# Side-chain swaps in a minibinder against a Burkholderiaceae response regulatory domain

Target sequence: MHDKTVCIIDDEMAMRQSLESLVRSMGVRVRLYASAEAFLEQGRSGPLHCIVCDIQMQRMSGIELLACLRAGRCDVPVIFVTAHPSARRLLEARRLGAMCVLEKPFDPRELVQWLMRALARC

Starting binder sequence: MKLTPEEKKRLAKIFGKFYYATYRSLKKQPGPPPELLIRKLAEWFGLTLEEAREVYDEIEREQ

Co-folded model of the target and the binder:
């Protein structure tokens, strides 16, 4: 686990901090970004084994980010979190190959299970 | 996942605060029922009910 890196992308500081603490407790390296744009500028360099990303962000949404990544042939596992799920967003996330969508507030044990699956694929 | 008792309480407080704020926002209520969040904290992080209530009380004071 200590050789794995997870990027967390969420524009809410409290949520980023909560996710960071949980992922670090698994012995996983963490990089944090407050926006999809910041990730695209800085997060593409170096090892990256999973992205945990909020769907609803002000400029580029998490779904738009995933579409961008897949268009660029990046197959990194993506786990979405969202406070406002909808059938449309869930279908689009699935179509683009998101690993799962977790509705906030989620059981942190569900996130851990999905991360273990994502990191095992690497 | 093996956490020290201190790590368990720290993570429980962090995730409990997130749950509390999200519950208020989505349910348009003052906060979750106390026993609901206390039980979730105990279950999620392997706390005793007494430990989970201590964490809940800290969260509530900070609201």
């Amino acid at each position: 686990m200590h050789d794995k890196t997870v990027c967390i992308i969420d524009d809410e500081m409290a949520m980023r901090q909560s996710l960071e603490s949980l992922v670090r407790s698994m012995g996983v390296r963490v990089r944090l970004y407050a926006s999809a744009e910041a990730f695209l500028e800085q997060g593409r360099s170096g090892p990256l084994h999973c992205i945990v990303c909020d769907i609803q962000m002000q400029r580029m949404s998490g779904i738009e980010l995933l579409a961008c990544l897949r268009a660029g042939r990046c197959d990194v596992p993506v786990i979405f979190v969202t406070a406002h799920p909808s059938a449309r967003r869930l279908l689009e996330a699935r179509r683009l190959g998101a690993m799962c969508v977790l509705e906030k507030p989620f059981d942190p044990r569900e996130l851990v299970q999905w991360l273990m699956r994502a990191l095992a694929r690497c | 996942m093996k956490l020290t008792p201190e790590e368990k309480k720290r993570l429980a407080k962090i995730f409990g605060k997130f749950y509390y704020a999200t519950y208020r926002s989505l349910k348009k209520q003052p906060g979750p029922p106390p026993e609901l969040l206390i039980r979730k904290l105990a279950e999620w992080f392997g706390l005793t009910l007494e430990e989970a209530r201590e964490v809940y009380d800290e969260i509530e004071r900070e609201q």

The target was a response regulatory domain-containing protein from Burkholderiaceae. The site comprised a target helix bearing M15, S18, S21 and L22, the stretch from K104 to P108, and the loop residue A83. The 63-residue binder covered it with I14, F15, F18, Y19, T22 and L26 from its first helix, and W44 and F45 from its second.

Every structure and every effect on binding described here came from computation rather than experiment. Each round tested a swap on the best design so far, called the incumbent.

## Round 1: F18L

For the F18L variant, predicted affinity rose sharply relative to the starting design. In the binder's first helix, F18 had rested against target M15, K104 and P105. Leucine instead settled among target S18, L19, L22, F106 and P108, a largely hydrophobic pocket. Binder Y19 also reached target P108, binder T22 met target F106, and binder S25 formed a hydrogen bond to target E12.

The smaller, branched side chain probably fitted where the ring could not, letting the helix seat more fully. This variant became the incumbent.

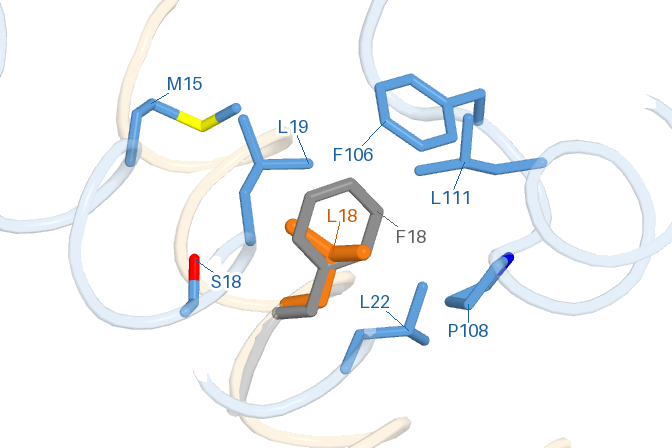
F18L near target M15, L19, L22, F106 and P108, with the old binder laid onto the new pose, the old side chain gray, the new one orange and target residues blue. The close-ups each come from a single predicted structure, whose polar contacts are dashed; the text follows the consensus of the predictions, so the two can differ.

## Round 2: F15D

F15D was predicted to render the binder less potent at binding than the incumbent. Binder F15, in the first helix, had lain against target L22, P108, R109 and V112. Aspartate kept P108 and formed a salt bridge with R109, but the charge pair apparently could not repay the lost nonpolar contact. F15 was retained.

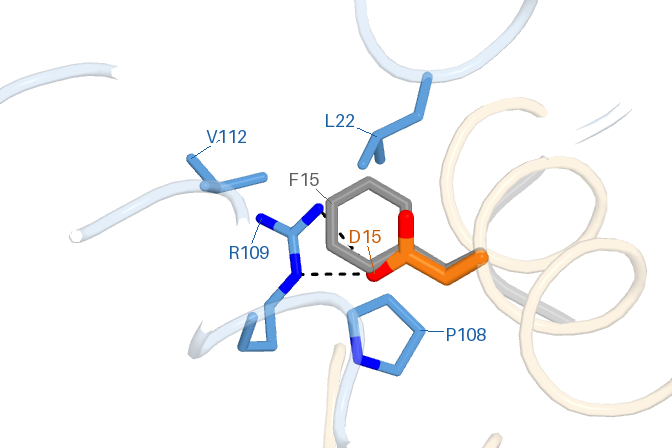
F15D beside target L22, P108, R109 and V112.

## Round 3: Y23W

The Y23W variant was modelled to bind about as well as the incumbent. Either ring at this first-helix position leaned on target P105, and binder L18 added a contact with target M15. The larger ring found no new partner, which may explain the level result. Y23 stayed.

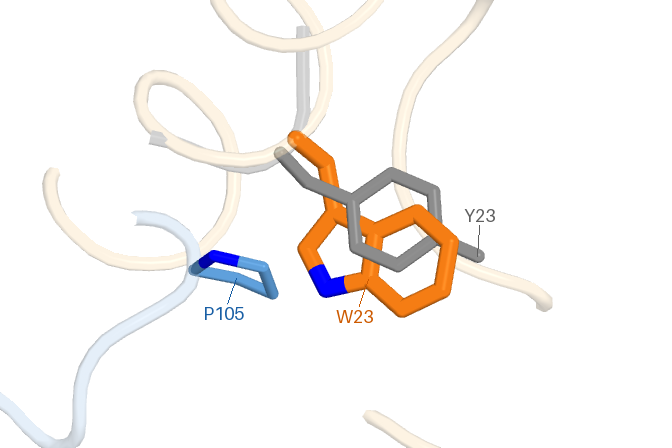
Y23W beside target P105.

## Round 4: F15S

For the F15S variant, computed affinity fell far below the incumbent's. Serine touched target P108 but gave up L22, R109 and V112, while binder Y19 lost its own hold on P108. Like aspartate, serine was probably too short and polar to cover this patch, and it offered no salt bridge in return. The swap was dropped.

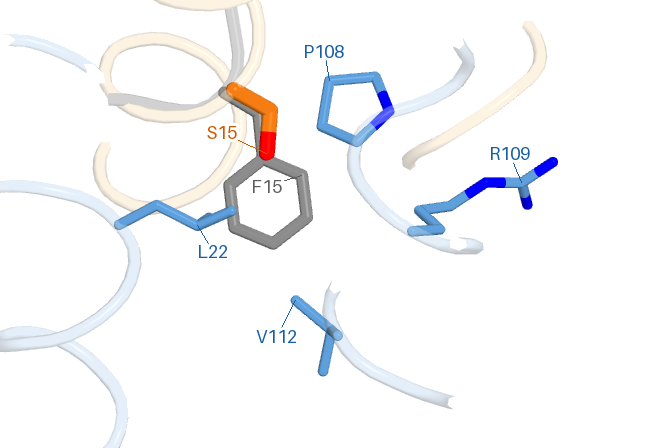
F15S with target L22, P108, R109 and V112.

## Round 5: F15W

F15W left the binder about as potent as the incumbent in predicted binding. Tryptophan covered the same target residues as phenylalanine: L22, P108, R109 and V112. Nearby, binder W44 gained a hydrogen bond to target D107 and lost contact with target R109. The patch seemed to accept a larger aromatic face without rewarding it, and F15 remained.

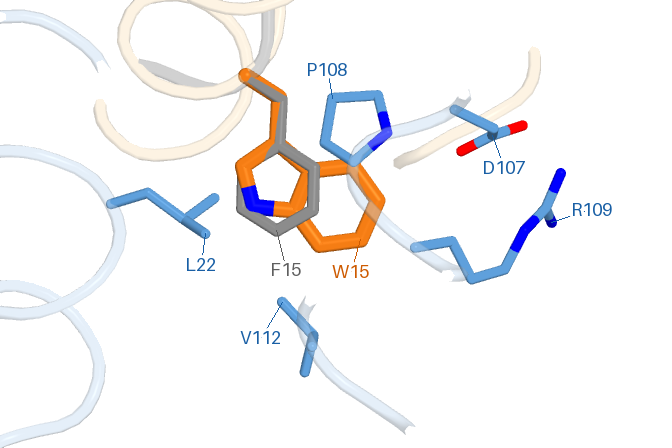
F15W among target L22, D107, P108, R109 and V112.

## Round 6: W44Y

The W44Y variant was expected to bind far worse than the incumbent. From the binder's second helix, W44 had spanned target D107, P108 and R109. The tyrosine variant could not be placed reliably on the target, so no new contacts could explain the loss. The broad indole may have supplied support that a single ring could not. W44 was kept.

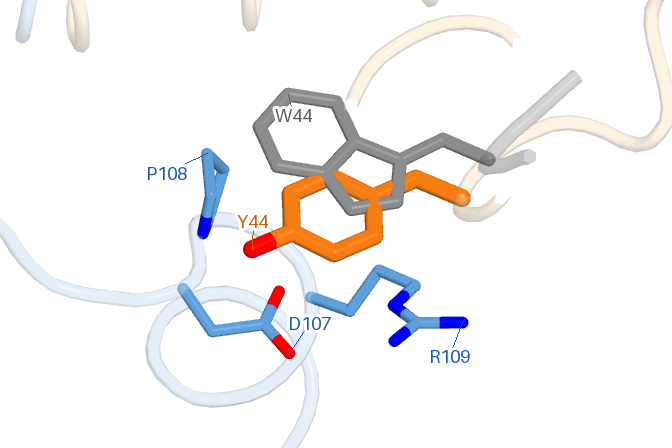
W44Y with target D107, P108 and R109.

## Round 7: T22F

With T22F, predicted affinity dropped steeply relative to the incumbent. Binder T22, in the first helix, had nestled among target M15, K104, P105 and F106. Phenylalanine kept only K104 and P105, and the binder shifted. Binder I14 traded target S21 and L22 for S18, binder F15 lost target R109, and binder M1 and L11 met target M26 and S21, respectively. The ring was probably too bulky for threonine's space, and the swap was discarded.

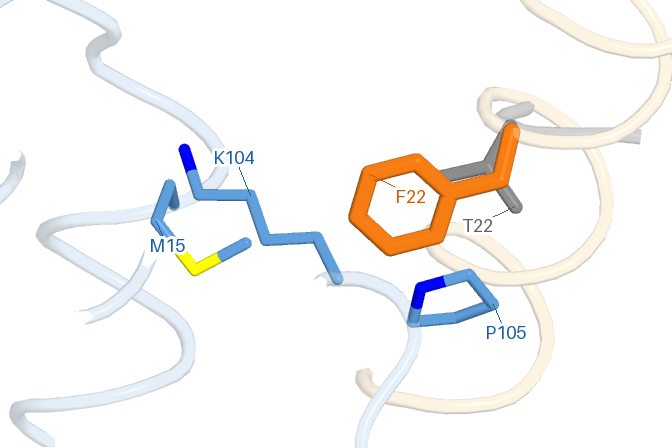
T22F near target M15, K104 and P105, with the old binder laid onto the new pose.

## Round 8: F15V

F15V was computed to make the binder much less potent at binding than the incumbent. No dependable bound arrangement emerged to compare with phenylalanine's contacts at target L22, P108, R109 and V112. Valine is nonpolar but short and a poor helix former, suggesting that hydrophobicity alone was insufficient here. The incumbent stood.

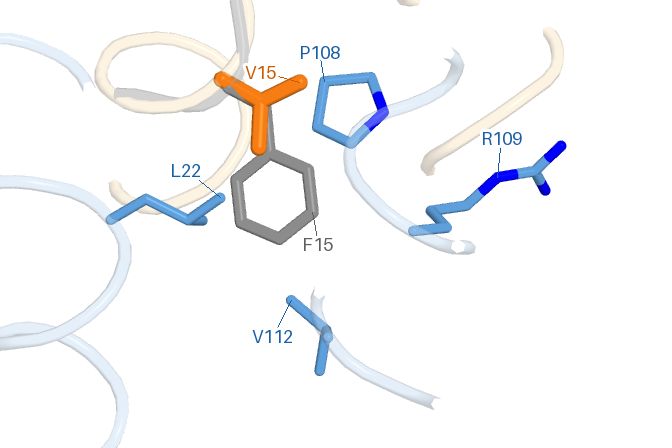
F15V with target L22, P108, R109 and V112.

## Round 9: Y19V

The Y19V variant was predicted to bind much worse than the incumbent. Binder Y19 had stretched from the first helix across target P105 and P108, whereas valine only grazed P105. The binder slid, bringing its L11 to target S21 and its I14 and F15 to target S18. Binder I14 left target S21 and L22, and binder F15 left target R109.

Aromatic faces stack well against proline rings, and losing that support plausibly unseated the helix. Y19 was retained.

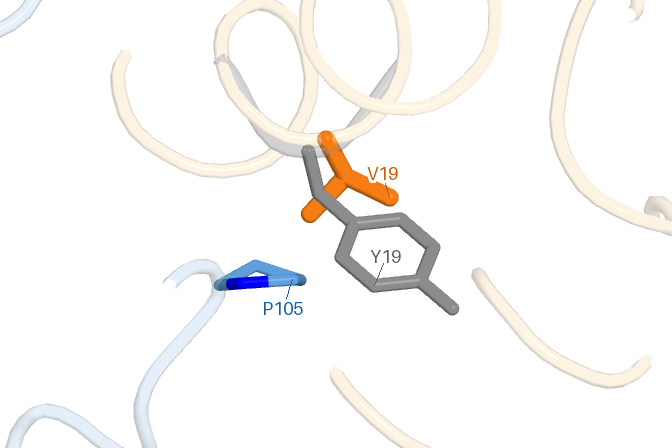
Y19V beside target P105, with the old binder superposed on the new pose.

## Round 10: L26A

For the L26A variant, modelled affinity rose above the incumbent's. Near the end of the binder's first helix, L26 had contacted target A83. Alanine preserved that contact and also met target K104. Its methyl group may have allowed a closer approach to the target loops while still favoring a helix. The new incumbent carried F18L/L26A.

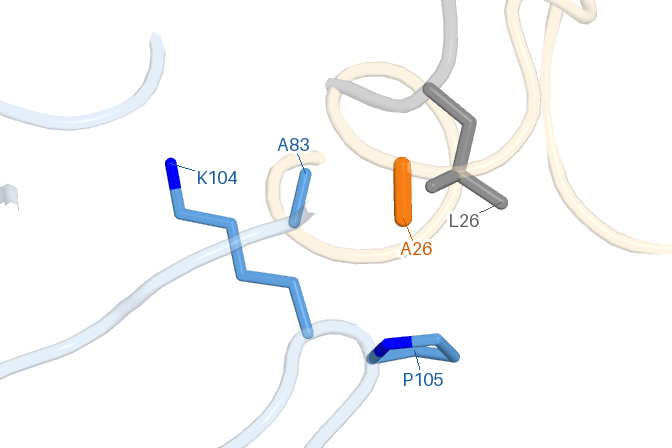
L26A near target A83, K104 and P105.

## Round 11: L18H

L18H was expected to render the binder far less potent at binding than the new incumbent. Histidine retained leucine's contacts with target L19, L22, F106 and P108 and hydrogen-bonded to target S18. Binder I14 gained target S25, but binder A21 parted from target A14 and M15. Burying a polar ring in this oily pocket probably cost more than the hydrogen bond returned. L18 stayed.

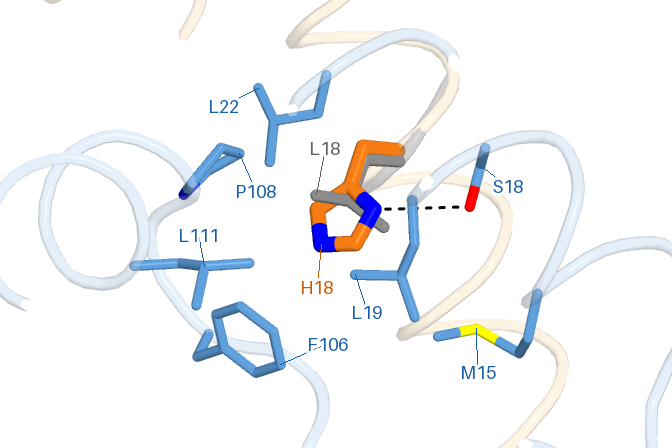
L18H among target S18, L19, L22, F106 and P108.

## Round 12: A21I

The A21I variant was computed to bind about as well as the incumbent. Like alanine, isoleucine at this first-helix position touched target A14 and M15. Binder S25, however, lost its hydrogen bond to target E12 and its contact with target M15. Any benefit from the added bulk may have been offset by these losses, and A21 remained.

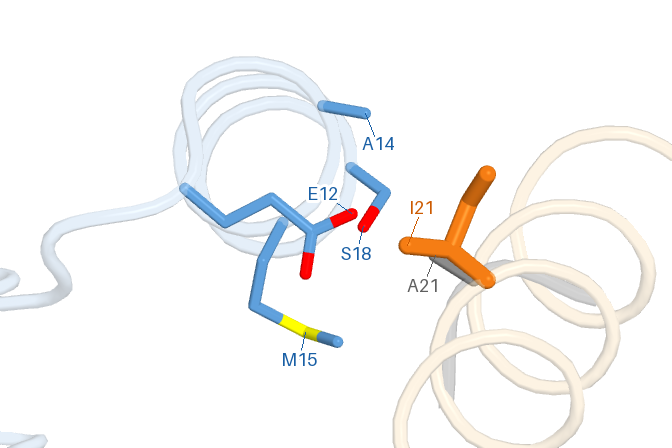
A21I beside target E12, A14, M15 and S18.

## Round 13: T22W

For the T22W variant, predicted affinity fell sharply from the incumbent's level. Of threonine's target partners, M15, K104, P105 and F106, tryptophan held only P105. The binder moved much as it had with T22F, its I14 leaving target S21 and L22 and its F15 leaving target R109. This strengthened the inference that the position had no room for a large ring. T22 was kept.

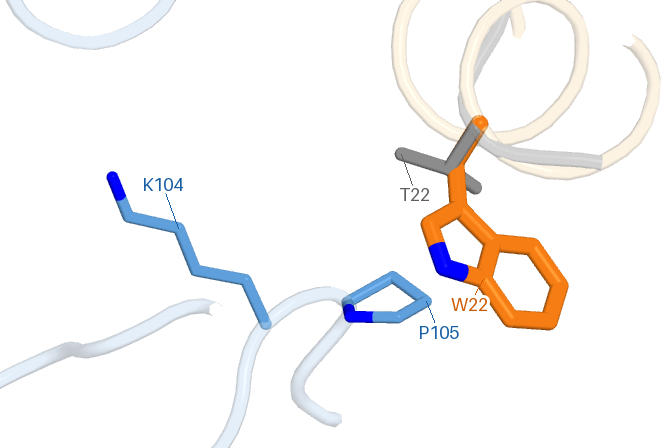
T22W near target K104 and P105, with the old binder laid onto the new pose.

## Round 14: A26I

A26I made the binder less potent than the incumbent in modelled binding. Alanine had touched target A83 and K104; isoleucine met K104 and P105 but lost A83, while binder S25 picked up a packing contact with target K104. Alanine had now outranked both leucine and isoleucine, suggesting that small size mattered more here than nonpolar surface. A26 stayed.

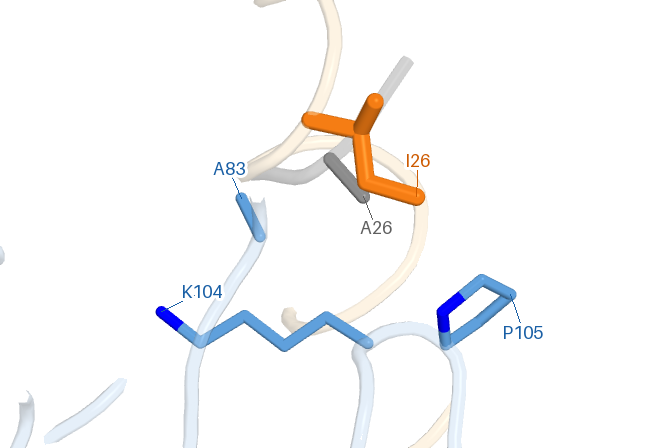
A26I near target A83, K104 and P105.

## Round 15: A21V

The A21V variant was predicted to bind roughly as well as the incumbent. Valine kept alanine's contacts with target A14 and M15, while binder S25 lost touch with that methionine. As with isoleucine, extra carbon appeared to be tolerated but reached no new partner. The incumbent was unchanged.

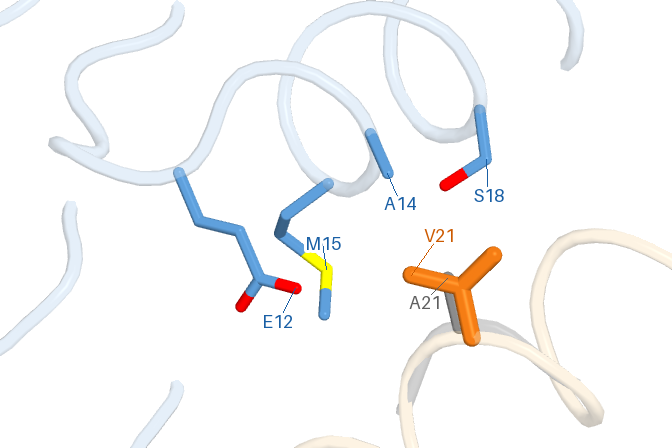
A21V beside target E12, A14, M15 and S18.

## Round 16: F15Y

For the F15Y variant, computed affinity stayed about level with the incumbent's. Tyrosine preserved phenylalanine's contacts with target L22, P108 and R109, though not V112. Together with F15W, this suggested that an aromatic face mattered more than the particular ring or the V112 contact. The swap was not carried forward.

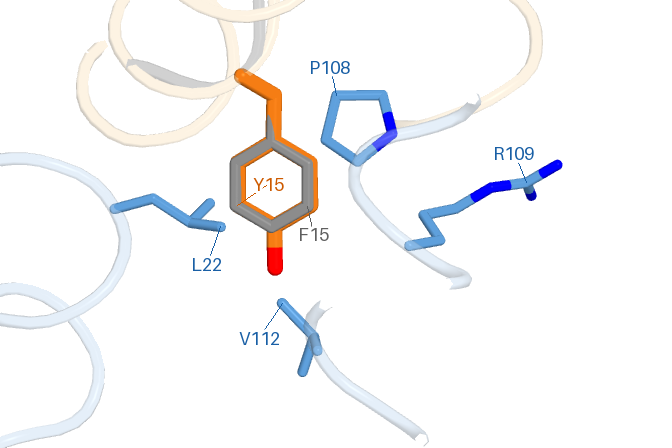
F15Y with target L22, P108, R109 and V112.

## The final design and what the target wanted

The best design overall was F18L/L26A. It was predicted to bind far better than the start, and its interface was modelled with confidence.

Final binder sequence: MKLTPEEKKRLAKIFGKLYYATYRSAKKQPGPPPELLIRKLAEWFGLTLEEAREVYDEIEREQ

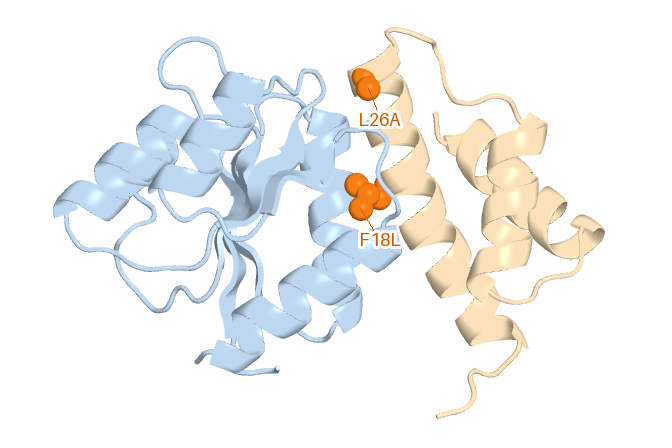
The final complex, with the target pale blue, the binder pale orange and the F18L/L26A side chains as orange spheres.

The predictions favored a mostly nonpolar helix face with closely matched side-chain sizes. At its center, binder position 18 did best with leucine, which sat among target L19, L22, F106 and P108. Aromatic binder residues surrounded target P108: phenylalanine, tyrosine or tryptophan at 15, tyrosine at 19 and tryptophan at 44. Toward target K104, compact binder residues were preferred, with threonine at 22 and alanine at 26. Binder positions 21 and 23 accepted the larger side chains tried, without clear gain.

The predictions argued against phenylalanine or histidine at binder position 18, short side chains at 15 and 19, tyrosine at 44, and bulk at 22 or 26. Where a swap traded a well-fitted hydrophobic side chain for a salt bridge or hydrogen bond, predicted binding weakened.